The target is an RNA polymerase sigma-70 factor (ECF subfamily) from Thalassotalea, or possibly one domain of it.

Target sequence: MEQAKIDLLVIEMQQGSEAAFKEIFDYFQPSLVRFSYKVCCNEQMAKDAVQNSWLKVTKSIGKLKDPRAFKSWLYQMVRWQSIDLVKKAANDPLEFTEQDASSVSQHTGVEEMQSSLLALINLLPEIDRQAIYLFYLEEMKIKEIATILSTPEGTIKSRLNRARNMLKVKIEQLGE

Starting minibinder sequence: MSYVEKRAKEVEKAEEELRKALDSAKPKSEKEEKRIRKLKKVLEFAIESMKEALENYDPNSLRKVELILKIAVDIMGED

In silico complex, binder last:
Amino acid sequence: MEQAKIDLLVIEMQQGSEAAFKEIFDYFQPSLVRFSYKVCCNEQMAKDAVQNSWLKVTKSIGKLKDPRAFKSWLYQMVRWQSIDLVKKAANDPLEFTEQDASSVSQHTGVEEMQSSLLALINLLPEIDRQAIYLFYLEEMKIKEIATILSTPEGTIKSRLNRARNMLKVKIEQLGE
Amino acid sequence: MSYVEKRAKEVEKAEEELRKALDSAKPKSEKEEKRIRKLKKVLEFAIESMKEALENYDPNSLRKVELILKIAVDIMGED
Repeated sequence: MEQAKIDLLVIEMQQGSEAAFKEIFDYFQPSLVRFSYKVCCNEQMAKDAVQNSWLKVTKSIGKLKDPRAFKSWLYQMVRWQSIDLVKKAANDPLEFTEQDASSVSQHTGVEEMQSSLLALINLLPEIDRQAIYLFYLEEMKIKEIATILSTPEGTIKSRLNRARNMLKVKIEQLGE
Repeated sequence: MSYVEKRAKEVEKAEEELRKALDSAKPKSEKEEKRIRKLKKVLEFAIESMKEALENYDPNSLRKVELILKIAVDIMGED
């Protein structure tokens, strides 16, 4: 979906169009859940955070001055709701588990390389992981990422550069 | 199409982008030649990791492989 179409749908949603809301929801919902999962590490919690975010967005969409800022504002809301649920879940540690790492623990020669490179991604600071996800997989601009992560643009640039350099070093350490 | 299959297609696209960059590379130094050889190993890693993730229905590993490939393309673009 092109940005101009998203901007139009946001304007229509601000005017109360339920059809526009449904198109926006269907477009963003899968990527929002994936992003929330990066923060929560729990599928049900991610779905709840995204649902909470939609409720808040629909109540405050009329306050959004620039429709072009909708995506970064929506992702920022999702991130806030995700963090809030993680904090609440800290009182129930048996339900706070990361679901994505254990399946890569098999050991072979290829597995040793896999463990090294994939482990590097897991060892990055949480905000750095979120930044590279948003930049490389969601293809967001630095300005958008800075808004979503509440972090200065210069810091986002340096974190992306740090992640690239760490991977470069690890790649250069691969066996001959 | 399932989410895992959709992710696998994005990995394949990133894989092909890295392959094209490697095939067209013209190294100017021994250091660049070494880097290209290492990145070819990353491509082999990605192919094996994608097959394993599909067998295990593991979209999180597919996303990490996609990230590694896309960062590798950026590394190829640096001098």

All structures and binding effects described here are computed predictions, not measurements.

## Trial 1: N60E

Binder N60, in helix 3, only grazes target Y37. What does glutamate do here?

Prediction: The substitution is predicted to be neutral. E60 packs against Y37 and forms a salt bridge with target K38, but the parent sequence is kept.

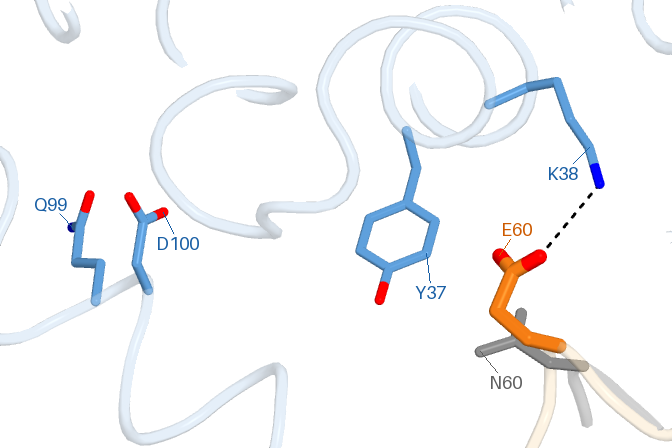
N60E beside target Y37 and K38, with the old side chain gray, the new one orange and target residues blue. The close-ups each come from a single predicted structure, whose polar contacts are dashed; the text counts only contacts that most of the models share.

## Trial 2: E78I

Binder E78, in a loop, forms salt bridges with target R164 and K168. How does isoleucine compare?

Prediction: Predicted affinity holds steady, so E78 stays. I78 rests against R164 without the salt bridges, suggesting that they are dispensable or that packing compensates.

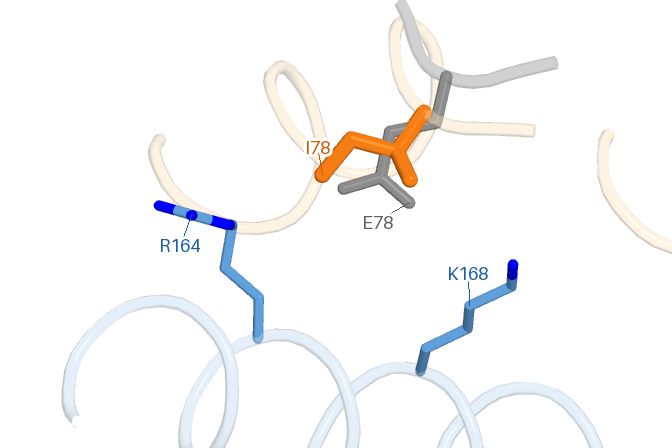
E78I with target R164 and K168.

## Trial 3: K64R

In helix 3, binder K64 touches target L118 and hydrogen-bonds to N122. What happens with arginine?

Prediction: By the model, binding is about as likely as before, and K64 remains. R64 contacts L118 and I121 but lacks the hydrogen bond, perhaps an even trade.

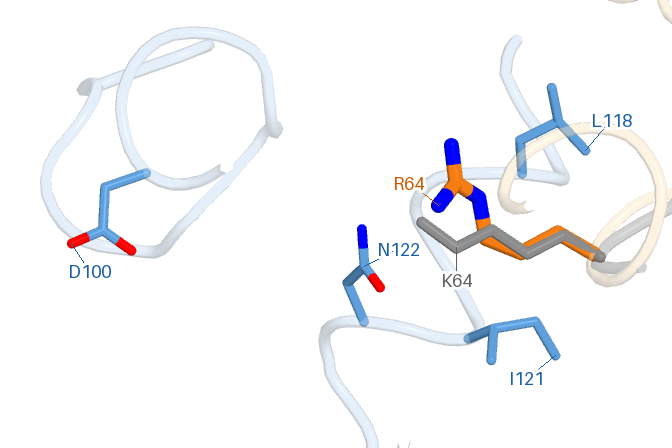
K64R near target L118, I121 and N122.

## Trial 4: E66P

Binder E66 lies against target L137 from helix 3. What is the effect of proline?

Prediction: E66P is predicted to destabilize the complex severely and is discarded. No reliable binding pose emerges. Proline lacks a backbone amide hydrogen and may distort the helix, though losing glutamate could also matter.

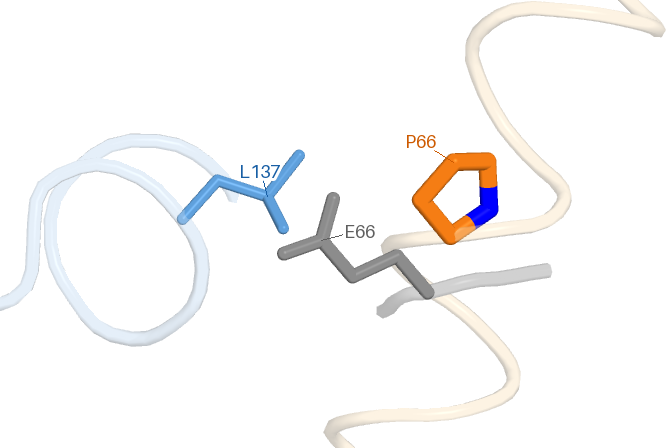
E66P with target L137.

## Trial 5: E10D

Binder E10, in helix 1, has no lasting contact with the target. What does the shorter aspartate do?

Prediction: Predicted affinity increases, and E10D enters the parent sequence. D10 only brushes target R34. Meanwhile, binder R63 moves away from the like charge of target K38 and packs and hydrogen-bonds with Y133, so the benefit may be indirect.

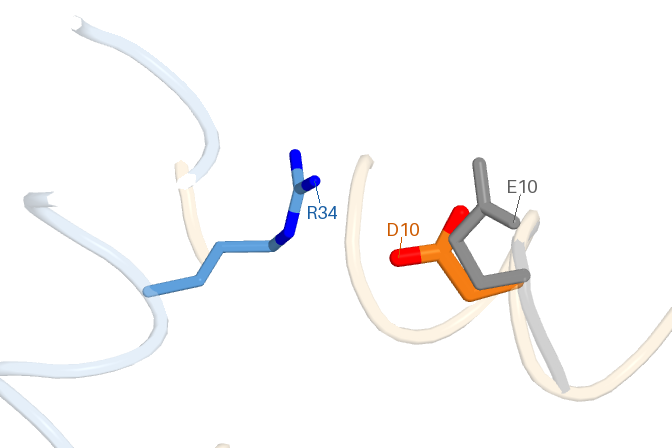
E10D near target R34, with the old binder laid onto the new pose.

## Trial 6: K41Y

From helix 2, binder K41 touches target loop residues L174, G175 and E176. How does tyrosine fare?

Prediction: It is predicted to be neutral and is not kept. Y41 retains L174 and G175 but loses E176, which suggests that positive charge is optional here.

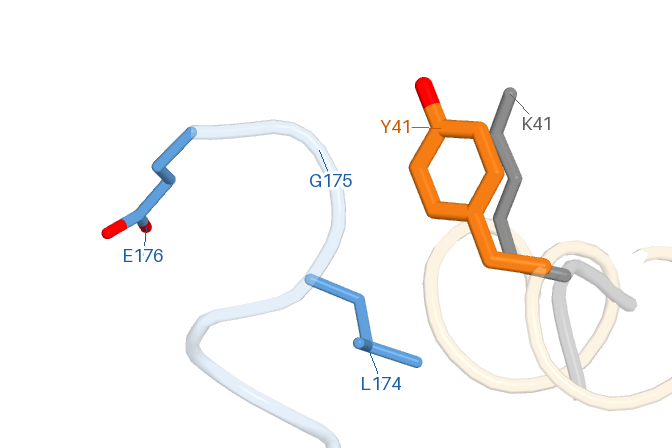
K41Y with target L174, G175 and E176.

## Trial 7: R63M

Binder R63, in helix 3, packs and hydrogen-bonds with target Y133, forms a salt bridge with E138 and sits near positively charged R34. What does methionine change?

Prediction: R63M is predicted to stabilize the complex and joins the parent sequence. M63 packs against target R34, K38 and Y133, while binder D10 gains a salt bridge with R34. An uncharged, flexible chain probably fits this basic patch without repulsion, outweighing the lost polar bonds.

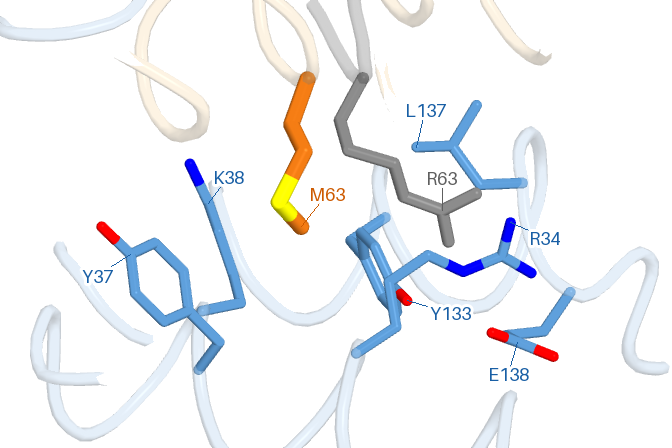
R63M among target R34, K38, Y133 and E138.

## Trial 8: F45W

Binder F45, in helix 2, rests on target Q114, L117 and L118. What comes of the larger tryptophan?

Prediction: Predicted affinity is essentially unchanged, and F45 stays. W45 keeps those contacts and also reaches M113, so either ring seems to cover the leucines adequately.

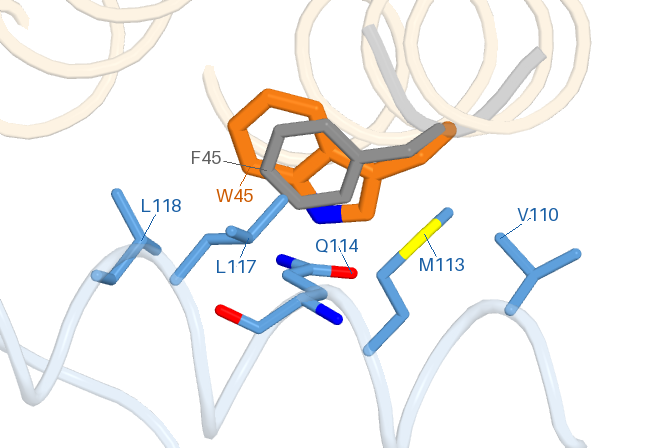
F45W with target M113, Q114, L117 and L118.

## Trial 9: Y3F

In helix 1, binder Y3 now contacts target Y37 and E43. What follows from removing its hydroxyl?

Prediction: The design is more likely to bind, by the model, and becomes the parent sequence. F3 adds contacts with target V33 and R34, and binder M63 now meets Y37. The less polar ring probably settles more snugly against this target helix.

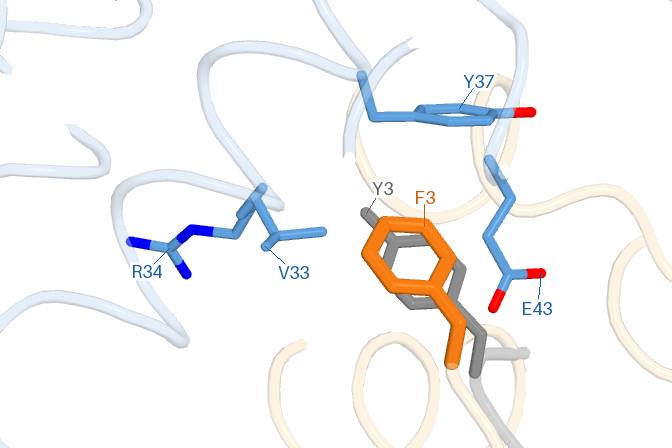
Y3F with target V33, R34, Y37 and E43.

## Trial 10: F45W

In the new parent sequence, binder F45 touches target L117 and L118. How does tryptophan do in this background?

Prediction: The substitution is again predicted to be neutral and is left out. W45 covers the same leucines, apparently gaining nothing from its size.

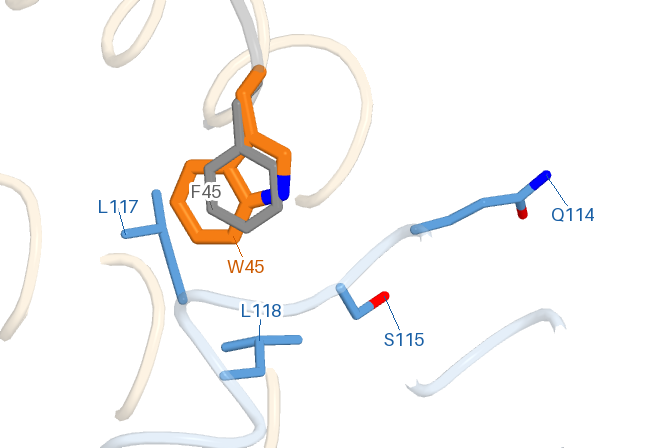
F45W beside target L117 and L118.

## Trial 11: M76L

Binder M76, in helix 3, makes no consistent target contact. What does leucine do?

Prediction: Predicted affinity stays level, and M76 is retained. L76 also lies off the interface, where a similar hydrophobic residue probably changes little.

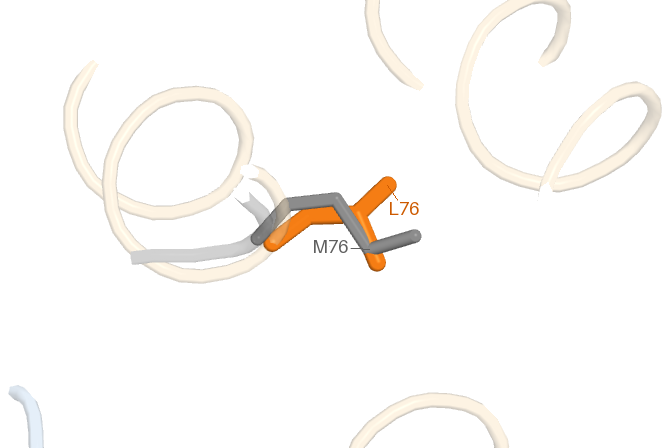
M76L, with no target residue close enough to draw.

## Trial 12: K6E

Binder K6, in helix 1, has no regular partner on the target. What does reversing its charge do?

Prediction: The model finds binding about equally likely, so K6 remains. E6 finds no partner either, presumably leaving its charge to the solvent.

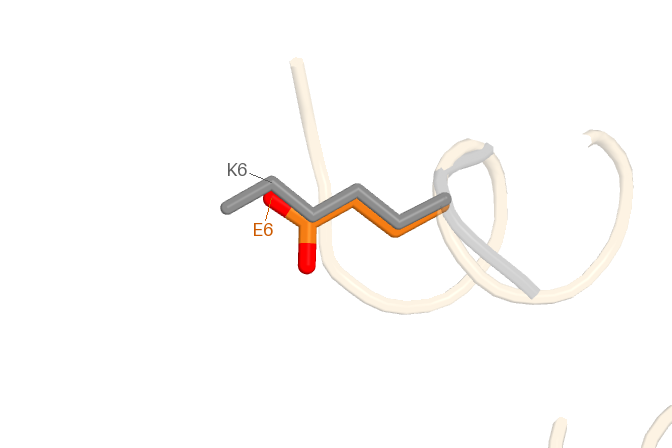
K6E, with no target residue near enough to show.

## Trial 13: L39F

Binder L39, in helix 2, leans on target I171. How does phenylalanine compare?

Prediction: L39F is predicted to be neutral and is not adopted. F39 touches the same isoleucine, suggesting that either hydrophobic side chain serves.

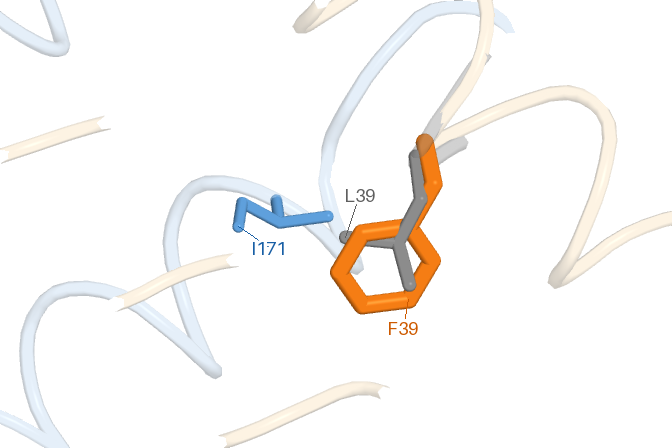
L39F with target I171.

## Trial 14: K41Y

Binder K41 still touches target L174, G175 and E176, and now hydrogen-bonds to the G175 backbone. What does tyrosine do this time?

Prediction: Predicted affinity hardly moves, and K41 stays. Y41 contacts target M113 and L174, while binder K34 forms a salt bridge with target E176, possibly offsetting the lost contacts.

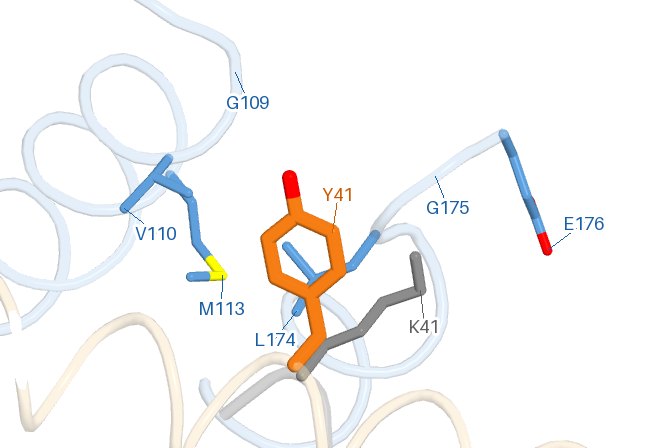
K41Y with target M113, L174, G175 and E176.

## Trial 15: E33K

Binder E33, in helix 2, does not consistently reach the target. What happens with lysine?

Prediction: No appreciable change in stability is predicted, and the parent sequence stands. K33 also stays clear of the target, which likely explains the tolerance.

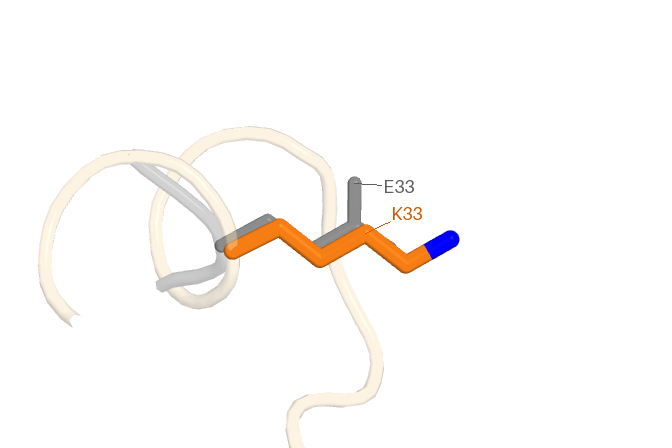
E33K, with no target residue within drawing range.

## Trial 16: E66L

Binder E66 now forms a salt bridge with target R34 as well as touching L137. What is the effect of leucine?

Prediction: The substitution is predicted to be strongly deleterious and is rejected. L66 keeps L137, but the salt bridge disappears and binder F3 loses contact with target R34. Because leucine suits helices, the loss probably reflects the missing carboxylate, which may help position R34.

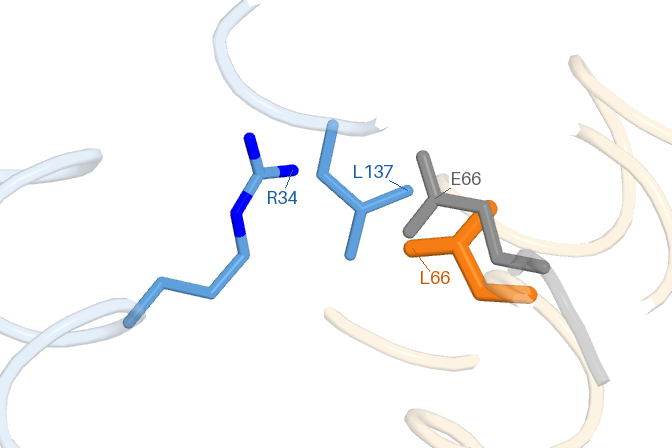
E66L with target R34 and L137.

## Trial 17: L67V

From helix 3, binder L67 contacts target I121, I132, Y133, Y136 and L137. How does the smaller valine fare?

Prediction: Predicted affinity is about the same, and L67 is kept. V67 loses I121 and Y136, but its remaining hydrophobic contacts appear sufficient.

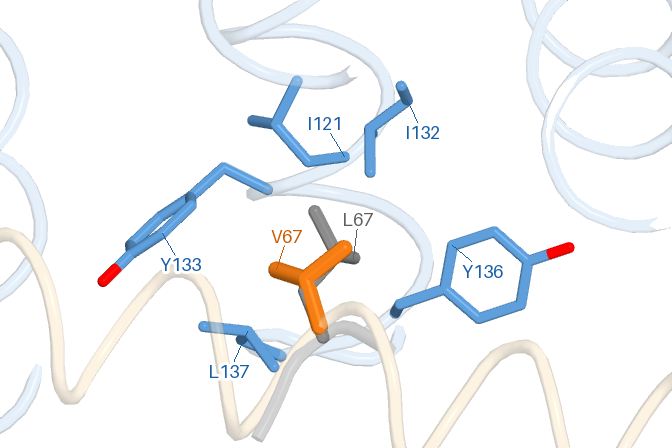
L67V among target I121, I132, Y133, Y136 and L137.

## Trial 18: F3V

Binder F3 lies against target V33, R34, Y37 and E43. What does valine do here?

Prediction: Predicted affinity decreases sharply, so F3 remains. V3 only skims E43, and binder M63 loses target R34 and Y37. Valine is probably too short to span this surface and support the neighboring packing.

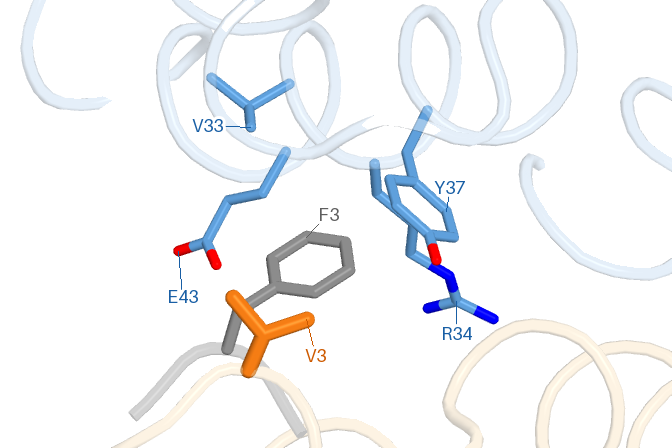
F3V with target V33, R34, Y37 and E43.

## What the predictions favor

The best design comes from trial 9 and carries Y3F, E10D and R63M. By the model, it is far more likely to bind than the starting design, and its interface is predicted with confidence.

Final sequence: MSFVEKRAKDVEKAEEELRKALDSAKPKSEKEEKRIRKLKKVLEFAIESMKEALENYDPNSLMKVELILKIAVDIMGED

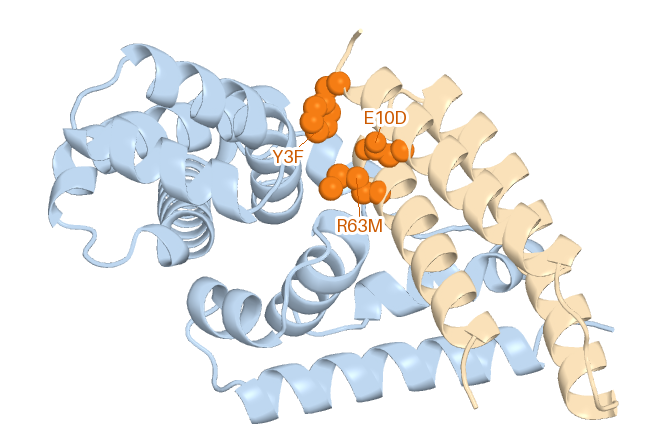
The final complex, with the target pale blue, the binder pale orange and side chains that differ from the start as orange spheres.

Around target R34 and Y37, the predictions favor phenylalanine at binder position 3, uncharged methionine at 63, and the acidic D10 and E66, which both pair with R34.

Elsewhere, the modelled interface is largely hydrophobic. Binder F45 and I68 cover target L117 and L118, binder L67 and I71 meet the surface around target Y136, and binder L39 and V42 rest on target I171. At the edges, binder K70, D74 and E78 pair with target E139, R164 and K168, respectively. Of these binder positions, only 39, 45, 67 and 78 are varied here, and each tolerates the replacement tried.

The predictions argue against shrinking binder F3 to valine or replacing binder E66 with proline or leucine. They offer no reward for larger rings at 39, 41 or 45, or for the charge reversals at 6 and 33.